# Nanobody substitutions against Methyltransferase type 11

Target, Methyltransferase type 11: MVEIFKTDISTEKEAKKVKRKLENLFPDYKINFDLEDCDNILRLENNYIDISLVISVLTEHKIEWLGD

Starting nanobody, numbered sequentially along the chain: QVQLQESGGGLVMTGGSLRLSCAVSGRTDDNWSDAWFRQAPGKEREFVSGMKVKYGLTYSADSVKDRFTISRDKTKNTVYLQMNSLKPEDTAVYYCAAGENVPFDYSRPVEAYKYWGQGTQVTVSS

Predicted starting complex, target first:
Amino acid sequence: MVEIFKTDISTEKEAKKVKRKLENLFPDYKINFDLEDCDNILRLENNYIDISLVISVLTEHKIEWLGD
Amino acid sequence: QVQLQESGGGLVMTGGSLRLSCAVSGRTDDNWSDAWFRQAPGKEREFVSGMKVKYGLTYSADSVKDRFTISRDKTKNTVYLQMNSLKPEDTAVYYCAAGENVPFDYSRPVEAYKYWGQGTQVTVSS
């Protein structure tokens, strides 16, 4: 399962910080940012992904789930 | 350098189906958005369905959401529009379009897409 999010996370420094936070909370998730995309894409991969929990732990950022 | 060519248009009865194809050439990466637009006589060109290619994300205008499906064959570099349950109001010239790094949202202005095909006519008769 792959889930795609639009974010306001636009710098490598902030992306690394958020990636580290998500890795600690979701150690089995494969987590990648694509900052070349104008939507500052966050890509998560795992057998199961808790969309609501991901959004809730990133409350200091604007995060929009694009997978429906 | 990027070139788009539509095919698959034609005359079809109300309730029928068509599949449009858009052959894409001249692209070296996948950070693209592909879309279908249509233009009926006397109307402005309007968004139909689109795709953020790299992620396979698709979206469609509300008027066609449950009837039209955009898809892509990566090996053939071809974008499709499957049109089902066609109505006379779907009669238009259909254009495929492409743009680099187009934001994902449902209000896609034509200005965001730099490359266009020549169009293919779809006519839905009663």
């Amino acid at each position: 399962m792959v889930e795609i999010f639009k974010t306001d996370i636009s710098t490598e420094k902030e992306a690394k910080k958020v990636k580290r936070k998500l890795e600690n909370l979701f150690p089995d998730y494969k987590i990648n940012f694509d900052l070349e995309d104008c939507d500052n894409i966050l890509r998560l991969e795992n057998n199961y992904i808790d969309i609501s929990l991901v959004i809730s732990v990133l409350t200091e950022h604007k995060i929009e789930w694009l997978g429906d | 350098q990027v070139q788009l060519q539509e095919s698959g248009g034609g005359l079809v009865m109300t309730g029928g189906s068509l599949r449009l194809s858009c052959a894409v050439s001249g692209r070296t990466d996948d950070n693209w958005s592909d879309a279908w637009f249509r233009q009926a006589p006397g109307k402005e060109r309007e968004f139909v369905s689109g795709m953020k290619v790299k992620y396979g994300l698709t979206y469609s205008a509300d008027s066609v959401k449950d009837r039209f499906t955009i898809s892509r064959d990566k090996t053939k570099n071809t974008v499709y529009l499957q049109m089902n349950s066609l109505k006379p109001e779907d009669t238009a010239v259909y254009y495929c379009a492409a743009g680099e790094n187009v934001p994902f949202d449902y209000s896609r202005p034509v200005e965001a897409y730099k490359y266009w095909g020549q169009g293919t006519q779809v006519t839905v008769s009663s």

All structures and binding outcomes here come from computation rather than experiment.

## CDR1, CDR2 and the target's acidic residues

If we introduce K52H and Y55F into the binder, we see much looser predicted binding. In the starting design, K52 forms salt bridges with target D37 and D39, while Y55 rests against target I4, D34 and I41 and hydrogen-bonds to D34. Histidine is mostly uncharged and phenylalanine lacks the hydroxyl, so either loss could matter. The variant has no reliable pose, and the starting design remains the parent sequence.

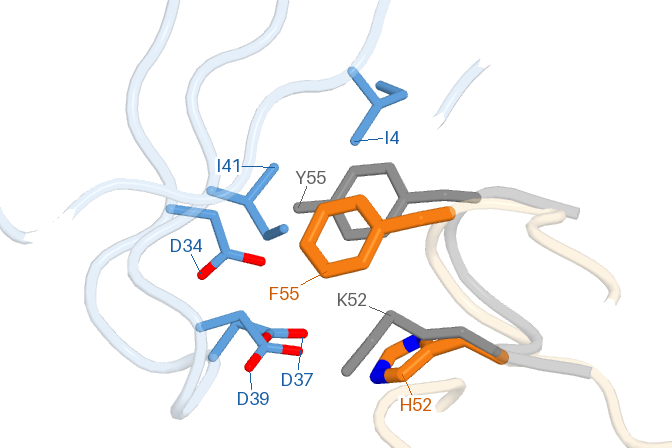
Y55F and K52H, overlaid on the parent's pose near target I4, D34, D37, D39 and I41, with old side chains gray, new ones orange and target residues blue. These views use one predicted model apiece and draw its polar contacts as dashes; some don't hold up in repeat predictions, and the text doesn't count them.

Within the binder, N31R and L57F together increase predicted affinity. N31 in CDR1 only grazes target E36 and D37, whereas R31 forms salt bridges with D34 and E36 and lies against E36. F57 in CDR2 covers target I4 and L66, as leucine did. The new charge pairing is the likelier explanation, though the substitutions are not separated. Both enter the parent sequence.

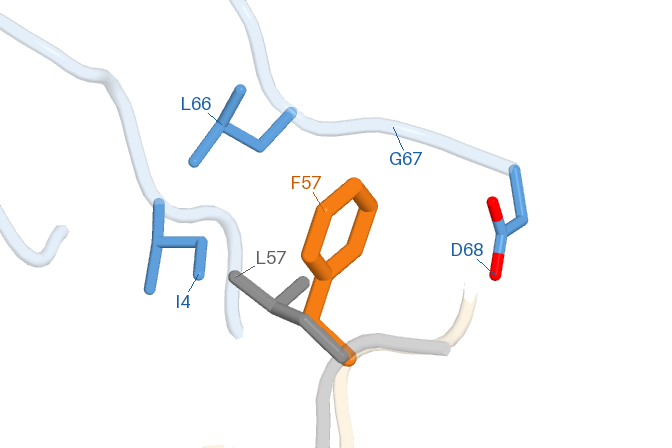
L57F beside target I4, L66, G67 and D68.

Here is the prediction for R31A, K52L, Y55T and F104L: binding is sharply down. The variant removes the positive charges facing target D34, E36, D37 and D39, along with the Y55 ring and the F104 ring that meets target L66. No convincing complex emerges, and the loss cannot be assigned to one position. The parent sequence stays.

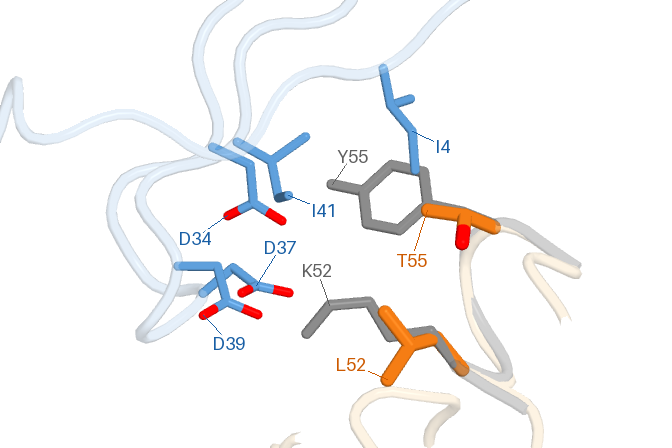
Y55T and K52L, overlaid on the parent's pose near target I4, D34, D37, D39 and I41.

## CDR3 and CDR2 around target C38, D39 and L66

The predicted effect of K52S and D105E, judged against the parent sequence, is a large reduction in binding. Serine cannot replace the salt bridges from K52 to target D37 and D39. D105 in CDR3 pairs with target K6 but also sits near the like charge of E64, and a longer glutamate might upset that balance. With no dependable pose, neither idea can be checked, and both substitutions are dropped.

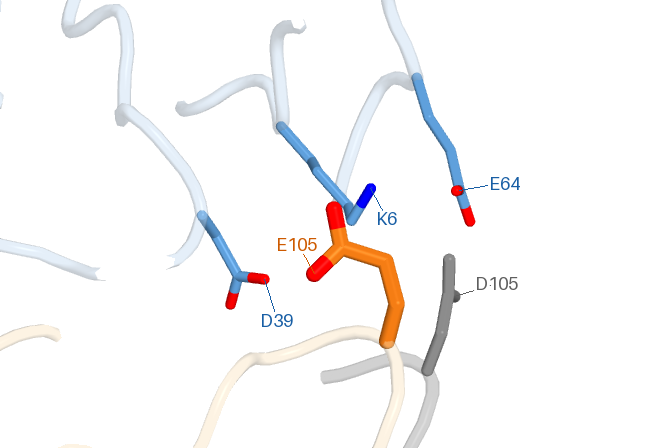
D105E, overlaid on the parent's pose near target K6, D39 and E64.

The next substitutions are N101K and P103Y, and the binder's modelled hold becomes far looser. In the parent sequence, N101 hydrogen-bonds to the backbone of target E36 and C38, and both it and P103 nestle against C38. Larger side chains may not fit here, even a positive one beside an acidic loop. The variant finds no clear placement and is set aside.

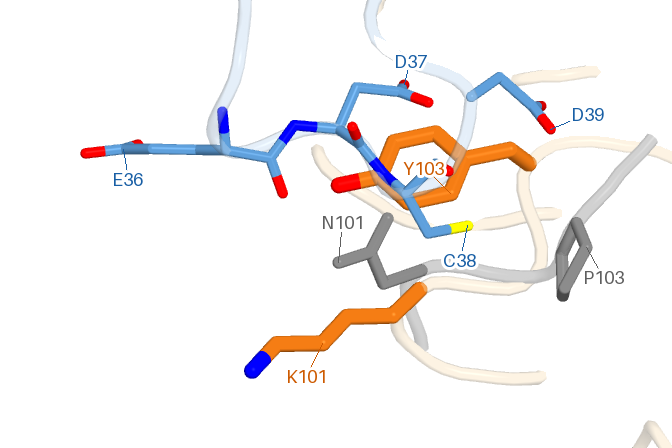
N101K and P103Y, overlaid on the parent's pose along target E36, D37, C38 and D39.

If we introduce K52E and F104I, predicted binding is much weaker. Glutamate puts a negative charge where lysine paired with target D37 and D39, which should be repulsive. Isoleucine could in principle keep the backbone hydrogen bond from position 104 to D39, but it presents a different shape to target L66. The binder's position becomes uncertain, and neither substitution is kept.

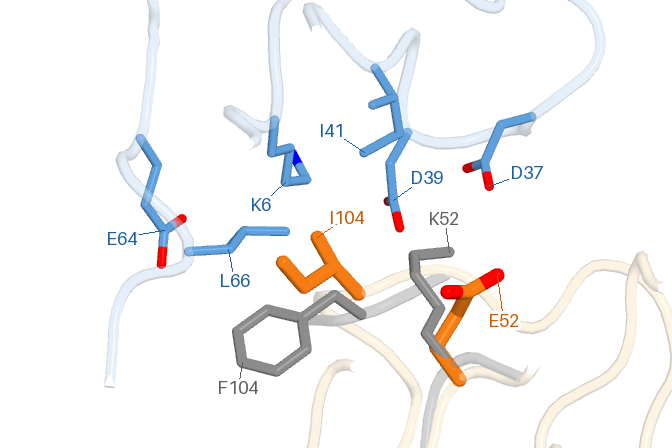
F104I and K52E, overlaid on the parent's pose near target K6, D37, D39, I41, E64 and L66.

Within CDR3, P103I and F104L greatly decrease expected affinity. The parent's proline touches target C38 and restrains the backbone just before F104, which bonds to D39 and contacts L66. Both replacements are hydrophobic, so loop shape or the flat ring may matter more than hydrophobicity alone. No trustworthy pose is available to confirm this, and the parent sequence is unchanged.

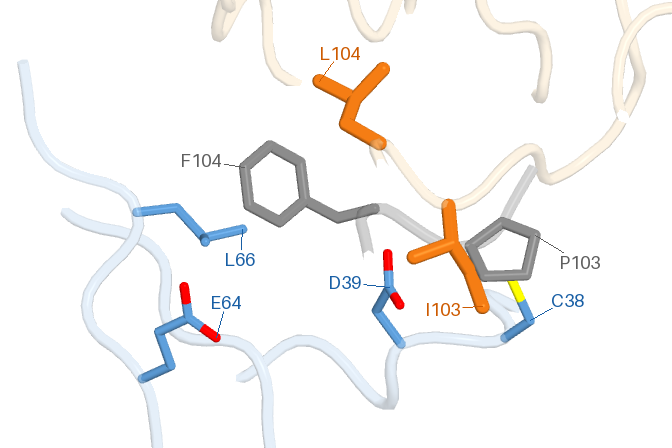
P103I and F104L, overlaid on the parent's pose near target C38, D39, E64 and L66.

For F57K alone, the prediction is that binding is sharply down. F57 lies on the nonpolar side chains of target I4 and L66, and with lysine the binder has no settled pose. A charge probably suits this hydrophobic patch poorly, however acidic the rest of the site is. F57 stays.

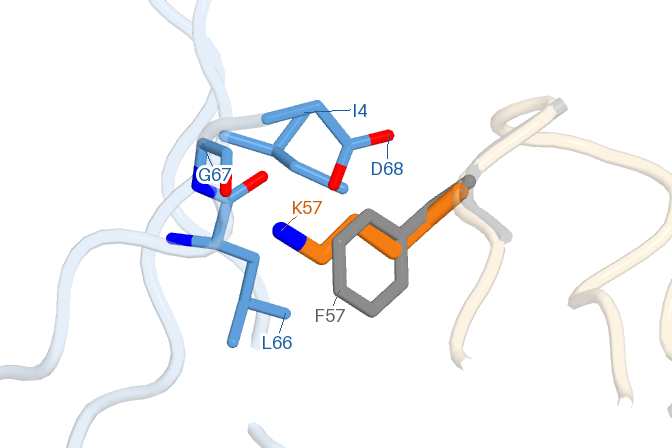
F57K, overlaid on the parent's pose near target I4, L66, G67 and D68.

The effect of N101Y on modelled binding is a large reduction. Asparagine's small amide suits hydrogen bonding to the backbone of target E36 and C38, and a bulky ring probably cannot reproduce that geometry. This single substitution is enough to leave the complex without a credible arrangement, so N101 is retained.

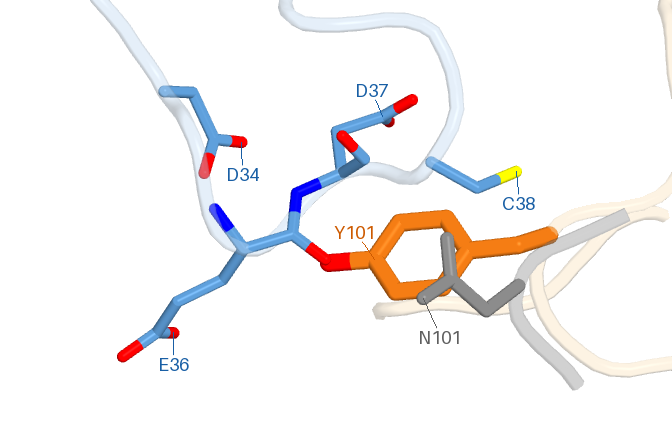
N101Y, overlaid on the parent's pose near target D34, E36, D37 and C38.

## CDR3 and the edges of the interface

With G56D, F57L, E100R and F104Y, the binder's predicted hold is tighter. Y104 preserves the backbone bond to target D39 and the contact with L66. Position 57, back to leucine, still meets L66 but no longer I4. Positions 56 and 100 have no consistent target contact before or after, so the contacts do not explain the gain. All four substitutions pass into the parent sequence.

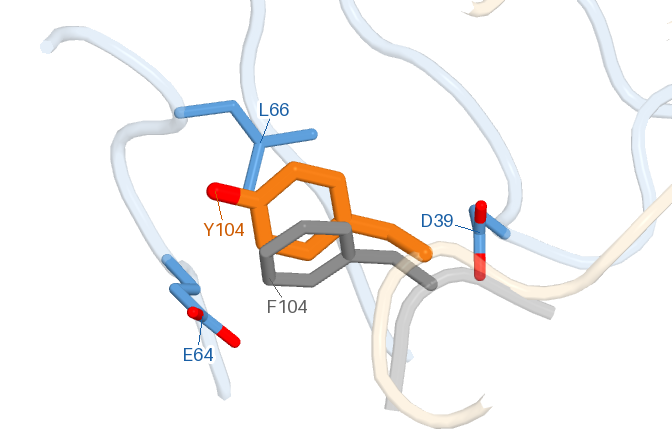
F104Y beside target D39, E64 and L66.

If we introduce N101G and Y104E, we see far looser computed binding. Glycine removes the side chain at the backbone of target E36 and C38. Glutamate replaces the ring on target L66 with a negative charge near D39 and E64. Either could account for the lack of a well-defined pose, and the variant is discarded.

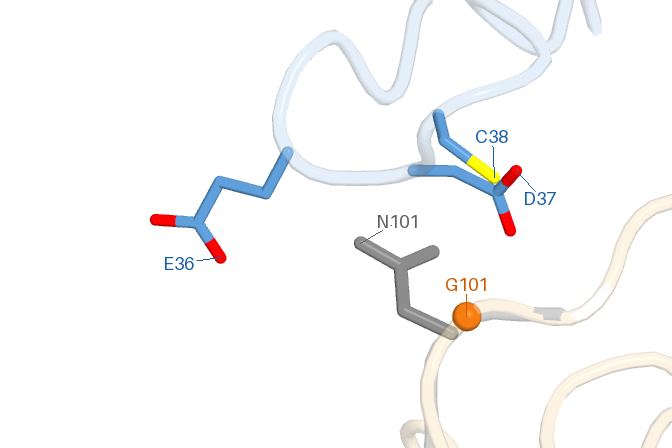
N101G, overlaid on the parent's pose near target E36, D37 and C38.

The P109R substitution in CDR3 increases the binder's predicted affinity. Neither proline nor arginine makes lasting contact with the target. Added positive charge might favor this acidic partner at a distance, or losing proline might let the loop adjust, but the contacts offer no explanation. R109 joins the parent sequence.

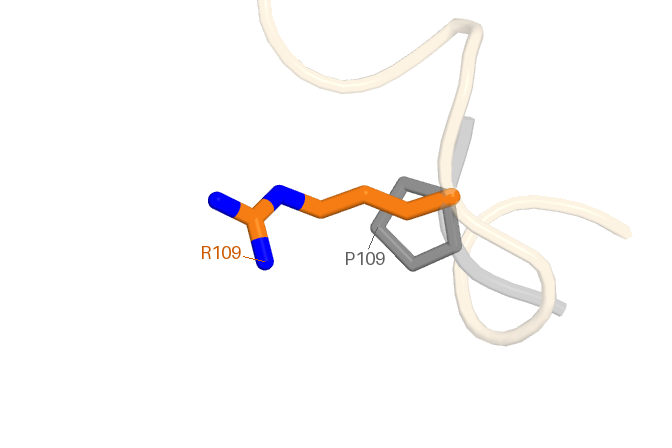
P109R, with no target residue close enough to be drawn.

Here is the prediction for Y104H and Y106S: binding is up. H104 keeps the backbone hydrogen bond to target D39 and rests on L66, which suggests that a smaller aromatic ring can fill this role. Position 106 has no regular target contact with either side chain. The source of the gain is unclear, and both substitutions are carried forward.

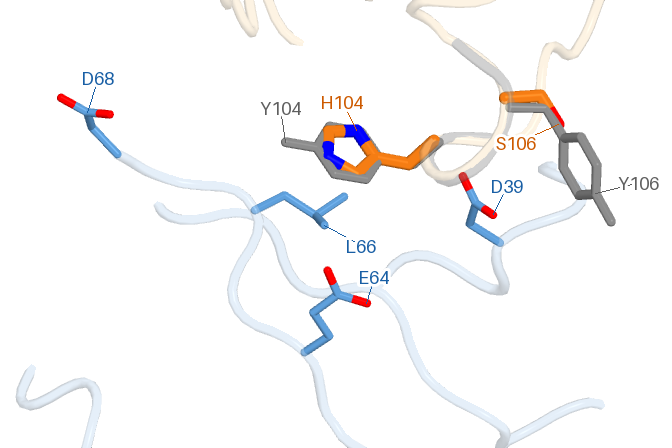
Y104H and Y106S near target D39, E64, L66 and D68.

## The target's strand face and neighboring loop

The expected effect of Y55R, L57Y, N101M and P103G, judged against the parent sequence, is a steep reduction in binding. Y55 now lies against target I4, D34, I41 and R43, so arginine there might attract D34 but be repelled by R43. The other substitutions alter the binder's contact with L66 and its fit along E36 to C38. The variant cannot be placed reliably, no one cause stands out, and it is not kept.

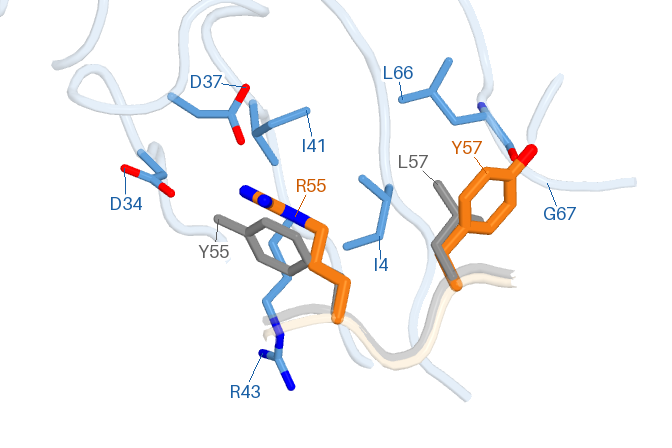
Y55R and L57Y, overlaid on the parent's pose near target I4, D34, D37, I41, R43, L66 and G67.

With R31Y and P103V, the binder's modelled hold is looser. Y31 hydrogen-bonds to target D34 and lies against D34, E36 and D37, but arginine's salt bridges are gone. V103 still touches target C38, while binder N101 loses its bond to the E36 backbone. The lost charge, a shift in CDR3, or both may outweigh the new packing. R31 and P103 stay.

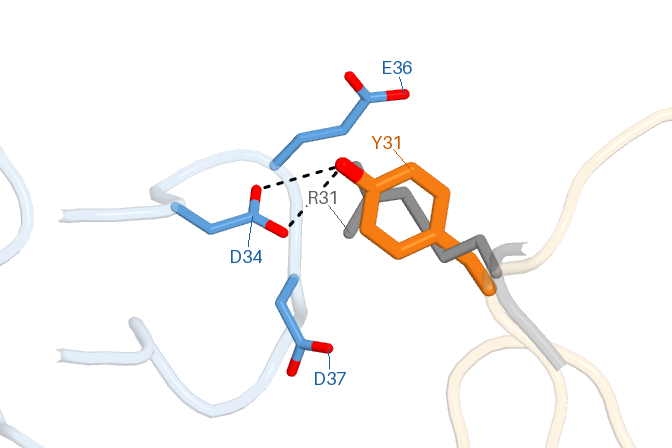
R31Y beside target D34, E36 and D37.

If we introduce Y55S alone, predicted binding is much looser. Serine keeps a hydroxyl, but is probably too short to reach target D34 and cannot cover I4, I41 and R43 as the ring does. The binder has no dependable pose, suggesting that tyrosine's size and reach matter. Y55 is retained.

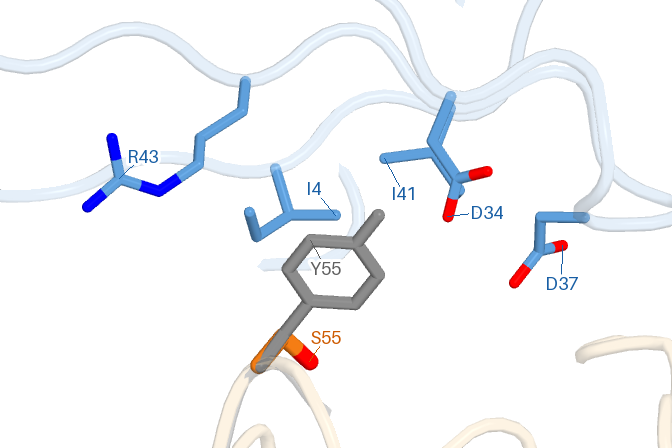
Y55S, overlaid on the parent's pose near target I4, D34, D37, I41 and R43.

Within the binder, Y55L and N101M greatly decrease predicted affinity. L55 still meets target I4 and I41 but loses R43 and D34, including the hydrogen bond. M101 only brushes target E36 and C38, without asparagine's bonds to their backbone, and binder K52 loses its contact with I41. Nonpolar packing appears unable to replace these polar interactions, and the parent sequence stands.

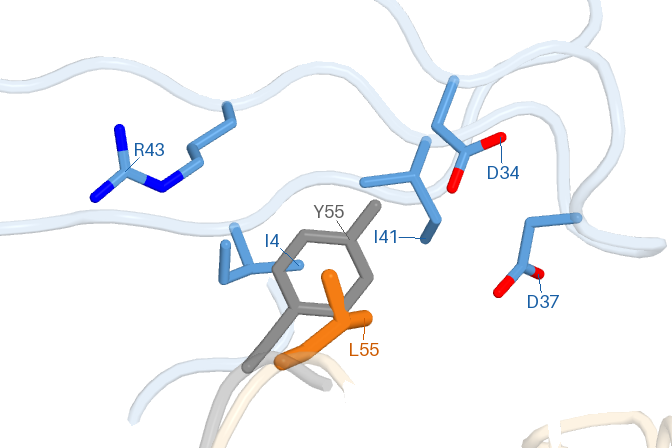
Y55L beside target I4, D34, D37, I41 and R43.

## What the target wants from a binder

The best design overall is the variant that introduces Y104H and Y106S: QVQLQESGGGLVMTGGSLRLSCAVSGRTDDRWSDAWFRQAPGKEREFVSGMKVKYDLTYSADSVKDRFTISRDKTKNTVYLQMNSLKPEDTAVYYCAAGRNVPHDSSRRVEAYKYWGQGTQVTVSS

It differs from the start by N31R, G56D, E100R, F104H, Y106S and P109R. Its predicted binding is far better, with moderate confidence in the modelled interface.

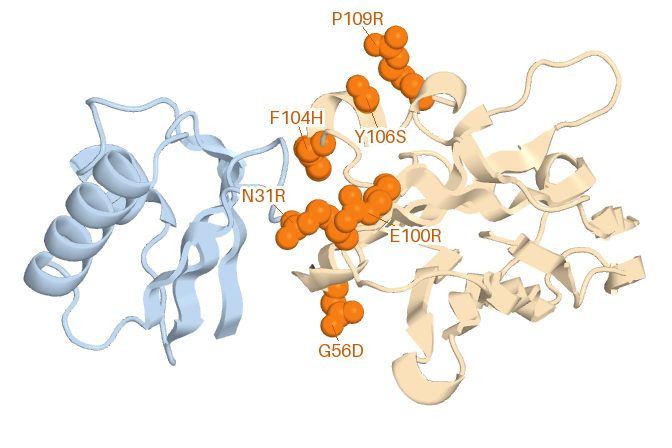
The whole final complex, with the target pale blue, the binder pale orange and side chains that differ from the start as orange spheres.

The predictions favor positive side chains facing the target's acidic stretch: binder R31 with D34 and E36, K52 with D37 and D39, and K54 with D34. Every variant that replaces K52 fares much worse, though each also changes something else, and K54 is never varied. Binder D105 supplies the opposite charge for target K6, despite lying near E64.

They also favor tyrosine at binder position 55, spanning target I4, I41 and R43 while bonding to D34, and asparagine at 101, bonding to the backbone of E36 and C38. Proline is the best-supported choice at 103, against C38. Target L66 is suited by leucine or phenylalanine at 57 and an aromatic ring at 104, whose backbone bonds to D39. Positions 56, 100, 106 and 109 change in improved variants without steady target contacts, and only R109 is shown to help on its own.

The predictions argue most directly against a small side chain at 55, a bulky one at 101 and lysine at 57. Combined substitutions also caution against removing the positive charge at 31 or 52, and against aliphatic or acidic side chains at 104.